# Designing a minibinder against HypA

The target is the hydrogenase nickel incorporation protein HypA from an unclassified Alkalinema.

Target sequence: MHEASLLKNLIETIHAIVMEQQGIRATSIKVQIGALSHLTPEHFRSHFHQAAQGTVAENARLEITALDNIKDPLAQEILLESVEVEMVNDA

Starting binder: QPENPPFPYVATVTAAEPTVRVSISGGVTRVKLDLAVIRIRRRATEEEVEESRRRLLRLLRRIRRRVRRRIRELRRRRRRQ

In silico complex, binder last:
Amino acid sequence: MHEASLLKNLIETIHAIVMEQQGIRATSIKVQIGALSHLTPEHFRSHFHQAAQGTVAENARLEITALDNIKDPLAQEILLESVEVEMVNDA
Amino acid sequence: QPENPPFPYVATVTAAEPTVRVSISGGVTRVKLDLAVIRIRRRATEEEVEESRRRLLRLLRRIRRRVRRRIRELRRRRRRQ
Repeated sequence: MHEASLLKNLIETIHAIVMEQQGIRATSIKVQIGALSHLTPEHFRSHFHQAAQGTVAENARLEITALDNIKDPLAQEILLESVEVEMVNDA
Repeated sequence: QPENPPFPYVATVTAAEPTVRVSISGGVTRVKLDLAVIRIRRRATEEEVEESRRRLLRLLRRIRRRVRRRIRELRRRRRRQ
């Protein structure tokens, strides 16, 4: 089971994105889950919620798209498709 | 499974030119970025993880200049209205 390591890497990536833009937090996150990943959308959401607690992603809206084509090059990958960052007002 | 993490994962940036959209509503600025792929890989070295992180940071720094320029443009337009 490598969900914790995968989610740690994802959260660290989101953290770097937010920090580099000098933002306060992530407000919306969109991911695609490969057909051959070991994660279902339901399991991914639950693990994401747990991993995001206390981070810049804690209350972000999470959108998940599951790919259904096992021949897709992304079938064994999780794609971080987009991140929306809230910025400091008048910063 | 061993207690040590057996398979480090590497975030690989695949977008050559990510799409950036900036909006300001109710005094809140939001930046939407279309970017990075997280790839599940067998066996990654610490050097590979570090290089991947450096590539991501370089990309994000290029994007930051575009974001700052866009925010200034949007604020100037609001003052004229």

All structures here are computed, and each effect on binding reflects a model's assessment of the interface, not a measurement.

## The binder's strands and helix

What does I40L do? Ile40, on the binder's fourth strand, rests against Leu6 of the target's helix.

Result: The variant ranks about level, so the starting design remains the incumbent. Leucine keeps that contact, adds target Leu10 and Ile78, and forms a backbone hydrogen bond with Ile78. The extra contacts bring no predicted gain.

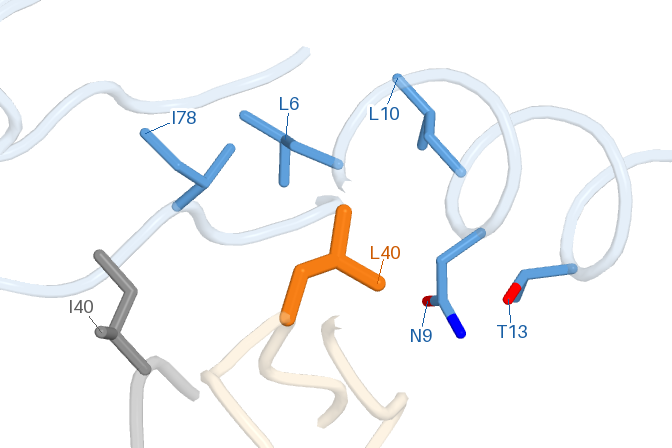
I40L near target Leu6, Leu10 and Ile78, with the old side chain gray, the new one orange and target residues blue. Throughout, dashed lines are the polar contacts of just the one model drawn; the text counts only contacts that most of the models share.

How does L35F + L60N + I63R fare? Binder loop residue Leu35 touches target Ile17 and pairs with Glu81's backbone. On the binder's helix, Leu60 covers target Ala16, Ile17 and Glu20, while Ile63 grazes Gln21.

Result: It ranks far lower, and the model cannot place the binder with confidence. Making two hydrophobic helix positions polar may be responsible, but the substitutions cannot be separated.

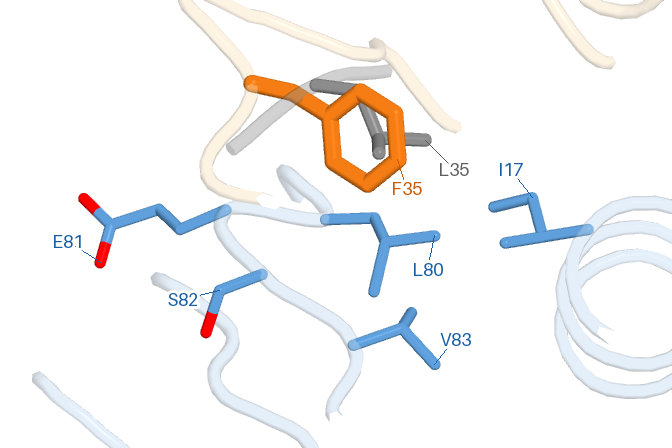
L35F beside target Ile17, Glu81 and Val83.

What about D34K + A36L + R61P? Binder Asp34 and Ala36 skim the target's strand around Glu81, and Arg61 forms a salt bridge with target Glu20.

Result: Predicted affinity is lower. Leu36 leans on target Glu81 and Lys34 stays peripheral. Pro61 gives up the salt bridge and may also distort the binder's helix.

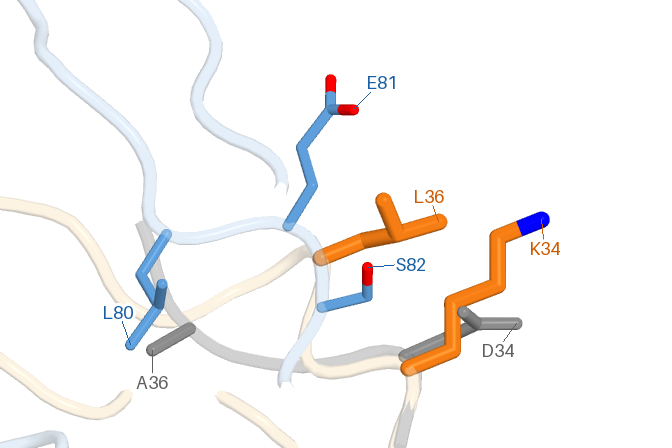
A36L and D34K near target Leu80, Glu81 and Ser82.

What follows from L33F + R64N + R75N? Binder strand residue Leu33 pairs with target Val83's backbone. From the helix, Arg64 forms a salt bridge with target Glu20 and Arg75 touches Asp90.

Result: The variant ranks lower. Phe33 reaches target Ile17, Gln21 and Val85, but both asparagines make only faint contact. Losing the arginines' interactions with acidic residues may outweigh the added packing.

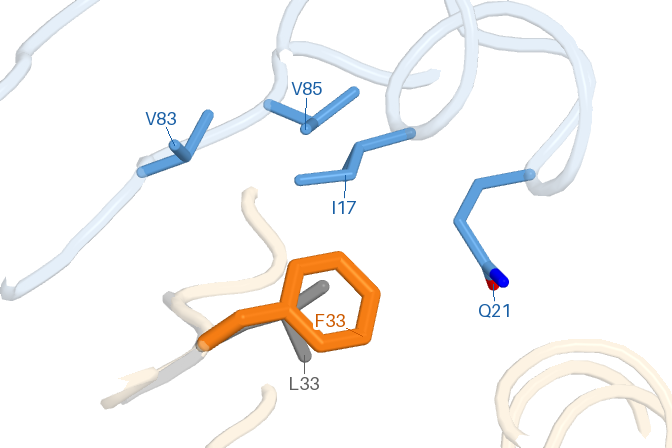
L33F among target Ile17, Gln21, Val83 and Val85.

## The loop at the target's helix, and the paired strands

What happens with Y9A? Tyr9, in a binder loop, lies against target Ser5 and Leu6, with a backbone hydrogen bond to Asn9.

Result: Predicted affinity is higher, and this becomes the incumbent. Ala9 touches target Leu6 and Asn9 and makes backbone hydrogen bonds to Ser5 and Asn9. Elsewhere, binder Ala36 pairs with target Glu81 and Ile38 meets Leu80. Removing the ring probably lets the binder settle closer.

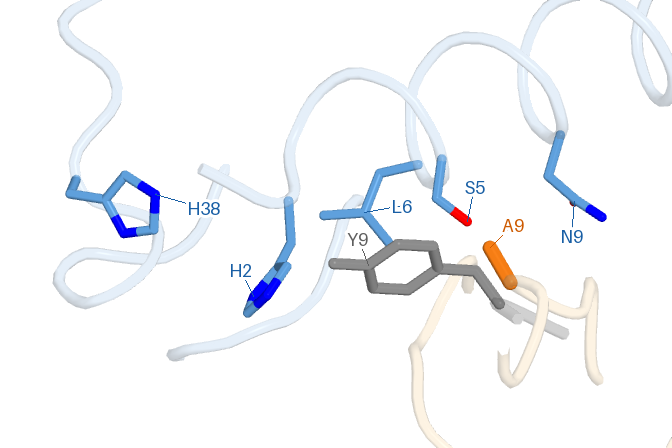
Y9A beside target Ser5, Leu6 and Asn9.

How does K32L + A36G + I40L compare? Binder Lys32 sits near the like-charged target Lys30, and Ala36 pairs with target Glu81. Ile40 now contacts target Leu6, Asn9 and Leu10.

Result: It ranks far below the incumbent. Leu32 meets target Glu84, but Gly36 loses the backbone pairing and Leu40 lets go of target Leu6 and Asn9. A more flexible loop and a changed fit at the helix could both contribute.

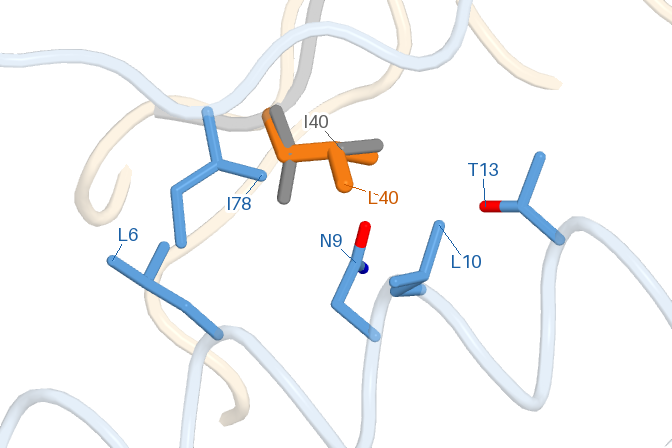
I40L near target Leu6, Asn9, Leu10 and Ile78.

What comes of T29H + R39W + R68S? On the binder's strands, Thr29 pairs with target Met87 and Arg39 touches target Leu74. Helix residue Arg68 has no lasting partner.

Result: Predicted affinity is much lower. His29 adds a hydrogen bond to target Asn89, and Ser68 stays unengaged. Trp39 contacts target Asn9, Leu10, Thr13 and Ile78, much of Ile40's usual site, suggesting that the strand has shifted unfavorably.

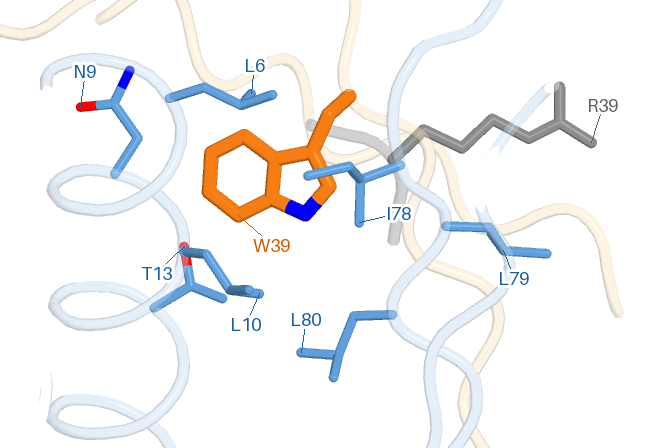
R39W among target Asn9, Leu10, Thr13 and Ile78.

What does R41K + L56K + L60M change? Binder Arg41 lies on target Glu77, Leu56 brushes Thr13, and Leu60 spans Ala16, Ile17 and Glu20.

Result: The variant ranks lower. Lys41 keeps its partner, but Lys56 has no stable contact and Met60 misses target Ala16. Thinner hydrophobic cover over the target's helix is a plausible cause.

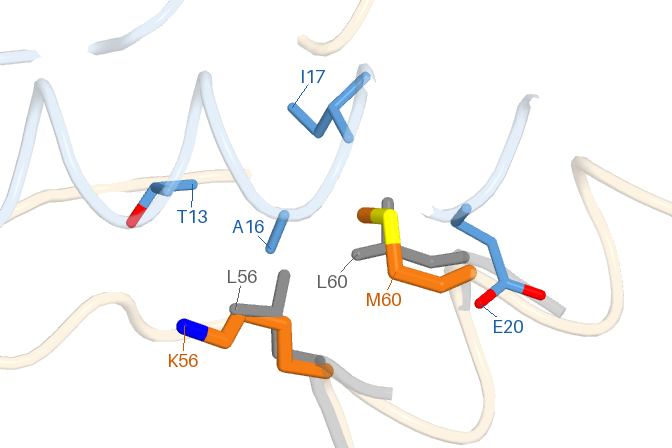
L60M and L56K facing target Thr13, Ala16, Ile17 and Glu20.

Where does A9L + K32E + A36E land? Binder Ala9 nestles against target Ser5, Leu6 and Asn9, Lys32 is near target Lys30, and Ala36 pairs with target Glu81.

Result: It ranks much lower. Leu9 disengages, Glu36 loses the pairing, and Glu32 only skims the target. Leucine may fit poorly here, and the glutamates add negative charge near target Glu81 and Glu84.

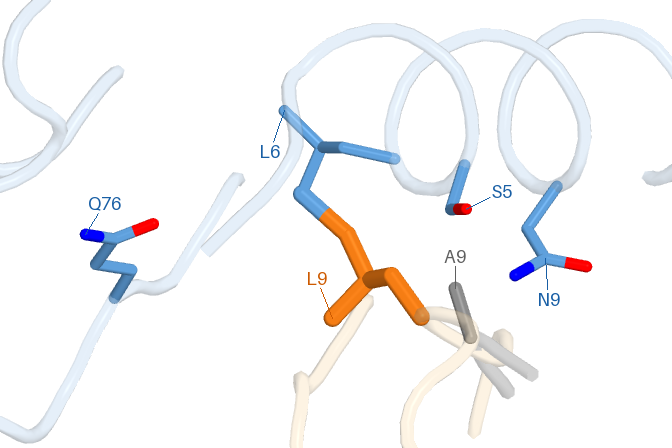
A9L near target Ser5, Leu6 and Asn9.

And A9N + K32G + R68M? Binder Ala9 holds the start of the target's helix, Lys32 neighbors target Lys30, and Arg68 is free.

Result: Predicted affinity is lower. The binder's new Asn9 loses hold of the helix, Gly32 hardly reaches the target, and Met68 finds no partner. This fits a preference for a small residue at position 9, though glycine may also weaken the strand.

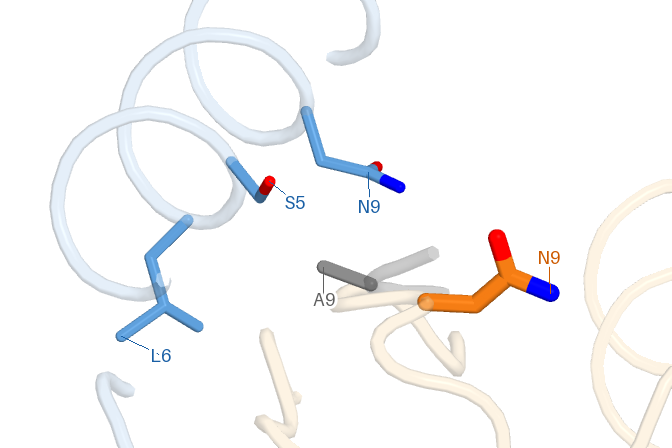
A9N near target Ser5, Leu6 and Asn9.

## Along the target's edge strand

What is the effect of D34R + L35F + R42P? Binder Asp34 grazes target Glu81 and Ser82, Leu35 touches Ile17 and Val83, and loop residue Arg42 contacts His2 and Leu6.

Result: The variant ranks higher and takes over as incumbent. Arg34 forms a salt bridge with target Glu81 and rests on Ser82. Phe35 keeps target Ile17, while Pro42 makes only light contact. Reversing the charge beside a glutamate plausibly helps, although no substitution is isolated. L35F, part of an earlier losing variant, is evidently tolerated here.

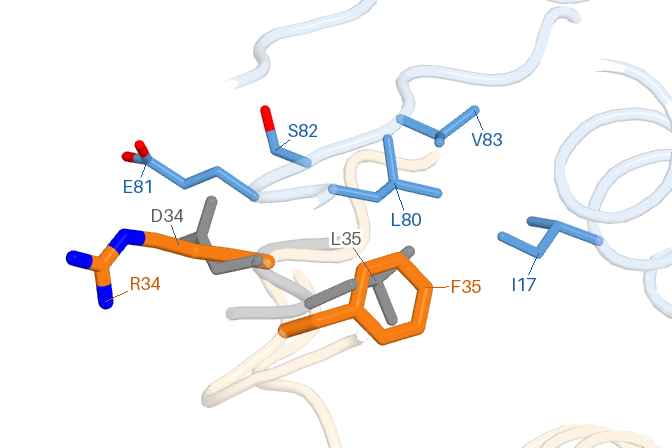
L35F and D34R beside target Ile17, Glu81 and Ser82.

How does A36G + I40L + R62E do? Binder Ala36 and Arg62 have no persistent contacts at this point, while Ile40 touches target Leu6, Asn9 and Leu10.

Result: Predicted affinity is far lower. Gly36 brushes target Glu81, Glu62 stays unengaged, and Leu40 again trades target Leu6 and Asn9 for Ile78. The recurring pair A36G + I40L is suspect, but the charge reversal may also matter.

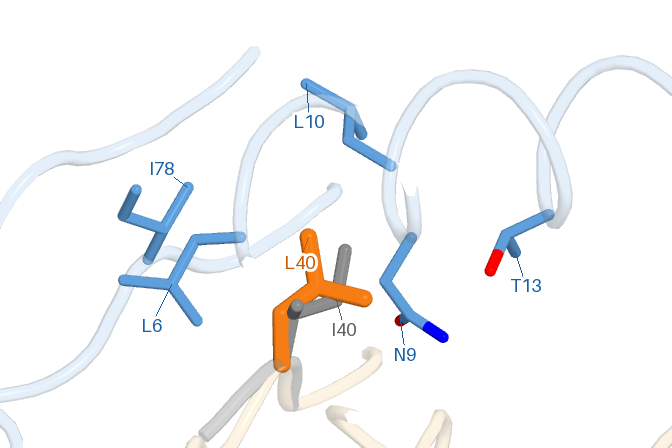
I40L near target Leu6, Asn9, Leu10 and Ile78.

What about R30Q + F35V + R68I? Binder Arg30 lies on target Glu84, Phe35 on Ile17, and Arg68 now hydrogen-bonds to Gln22.

Result: This ranks far lower. Gln30 retains only faint contact, Ile68 loses the hydrogen bond, and Val35 touches target Leu80 instead of Ile17. Valine may be too short to reach the target's helix, and removing two positive charges probably suits this acidic surface poorly.

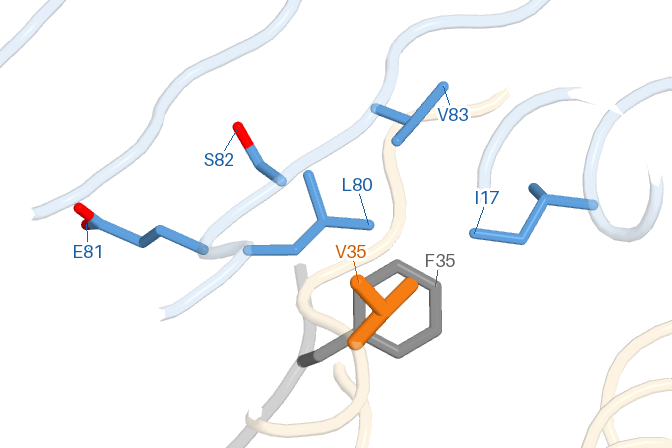
F35V near target Ile17, Leu80 and Glu81.

What does R39F do alone? Binder Arg39 stretches across target Leu74, Glu77 and Leu79.

Result: Predicted affinity is lower. Phe39 keeps target Leu74 and Glu77 but loses Leu79. Arginine probably fits better than an aromatic ring because its flexible stem can lie on leucine while its charge complements glutamate.

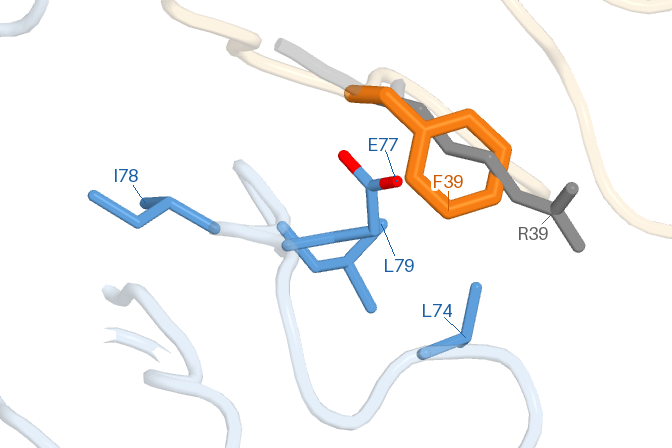
R39F beside target Leu74, Glu77 and Leu79.

How does P6D + K32L + L33I fare? Binder loop residue Pro6 has no regular contact, Lys32 rests on target Glu84, and Leu33 pairs with target Val83.

Result: It ranks higher and is the new incumbent. Asp6 stays unengaged, Leu32 keeps target Glu84, and Ile33 adds contact with Gln21. Binder Arg30 also gains a salt bridge with target Glu86. Isoleucine's preference for strands may steady the pairing, but the credit belongs to the set.

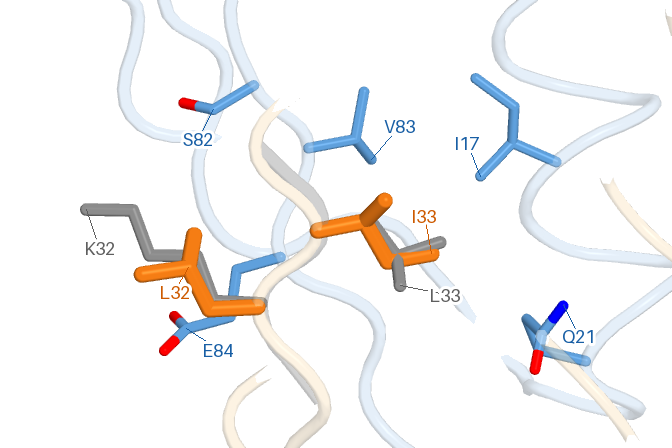
L33I and K32L near target Gln21, Val83 and Glu84.

## Around the start of the target's helix

What happens with A11P? Ala11, on the binder's first strand, lightly touches target Asn9 and Thr13.

Result: The variant ranks lower. Pro11 makes no lasting contact, and binder Ala9 loses target Ser5 and Leu6. Proline's constrained backbone likely displaces the neighboring loop.

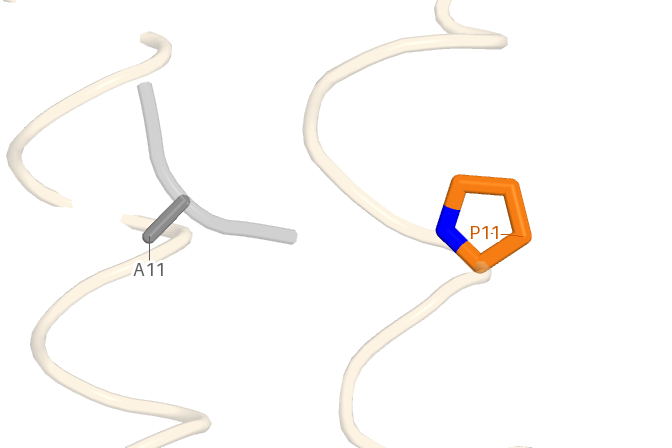
A11P, with no target residue close enough to be drawn.

What comes of V31A + A36G + I40L? Binder Val31 pairs with target Val85 and touches Met87, Ala36 is free, and Ile40 contacts target Leu6, Asn9, Leu10 and Ile78.

Result: Predicted affinity is lower. Ala31 keeps the pairing but loses target Met87, Gly36 makes only glancing contact, and Leu40 leaves target Leu6 and Asn9. Reduced packing at both ends of the sheet may explain it.

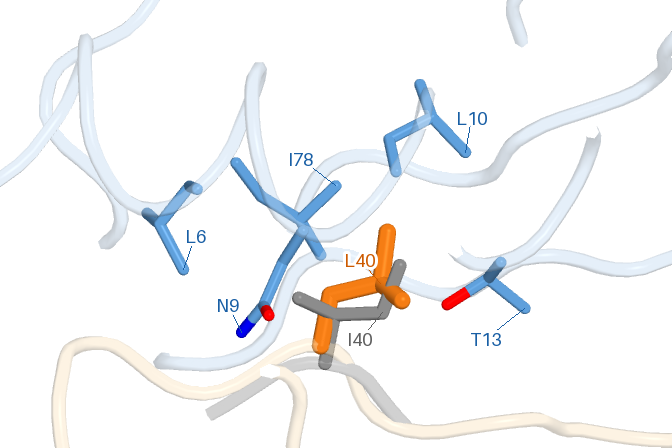
I40L near target Leu6, Asn9, Leu10 and Ile78.

How does V28I + I40L + R53F compare? Binder Val28 rests on target Glu86, Ile40 bridges the target's helix and strand, and helix residue Arg53 has no settled partner.

Result: It ranks far lower. Ile28 keeps its partner, Phe53 reaches target Ala16, and Leu40 gains target Leu80 but loses Asn9. Binder Ala9 comes away from target Ser5 and Leu6, which may cost more than the new contacts supply.

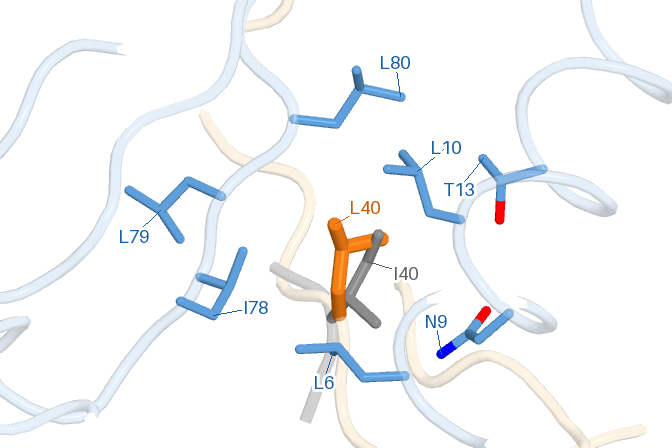
I40L among target Leu6, Leu10, Ile78 and Leu80.

What does P8G do? Pro8, in the binder loop just before Ala9, grazes target Ser5.

Result: Predicted affinity is lower. Gly8 brushes target Asn9, while binder Ala9 loses target Ser5 and Ile38 loses Thr13. Proline probably helps by holding the loop in shape.

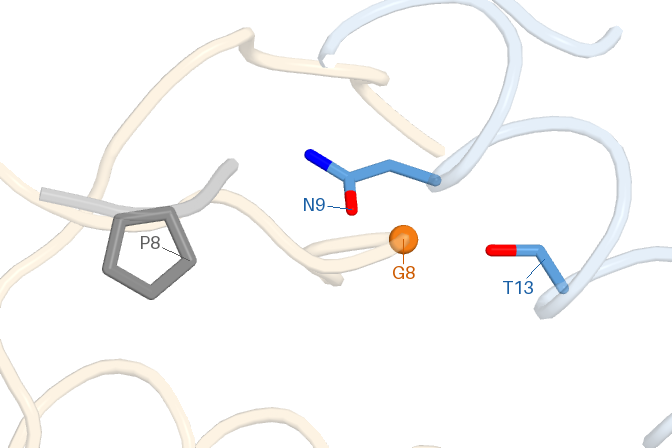
P8G near target Asn9 and Thr13.

## What HypA wants from a binder

The best design carries P6D + Y9A + K32L + L33I + D34R + L35F + R42P. It ranks far higher than the starting design, and its interface is predicted with confidence.

Final binder: QPENPDFPAVATVTAAEPTVRVSISGGVTRVLIRFAVIRIRPRATEEEVEESRRRLLRLLRRIRRRVRRRIRELRRRRRRQ

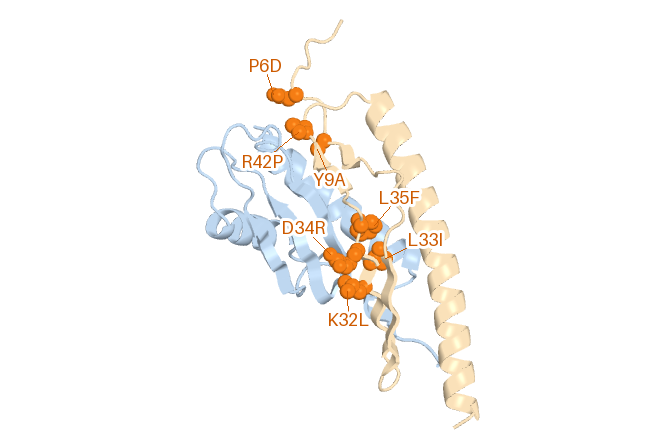
The whole final complex, with the target pale blue, the binder pale orange and side chains that differ from the start as orange spheres.

The predictions favor a binder that extends the target's sheet. Binder positions 29, 31, 33, 35, 38 and 40 make backbone hydrogen bonds along the target strand from Met87 to Ile78. Hydrophobic side chains complete the fit: Val31 on target Met87, Ile33 on Gln21, Phe35 on Ile17, Ile38 on Thr13 and Leu80, and Ile40 on Leu6, Asn9 and Leu10. From the binder's helix, Leu60 covers target Ala16 and Ile17.

Around this core, the predictions favor arginines near the target's glutamates: binder Arg30 by Glu84 and Glu86, Arg34 near Glu81, Arg39 and Arg41 by Glu77, and Arg61 by Glu20. At the start of the target's helix, they favor a small alanine at binder position 9, preceded by proline.

The clearest things to avoid, each tested alone, are tyrosine at binder position 9, glycine at 8, proline at 11 and phenylalanine at 39. Evidence against glycine at 36, valine at 35 and replacing Leu60 is weaker because it comes from combined substitutions. Leucine at 40 is neutral alone in the starting design, yet every later combination containing it ranks lower.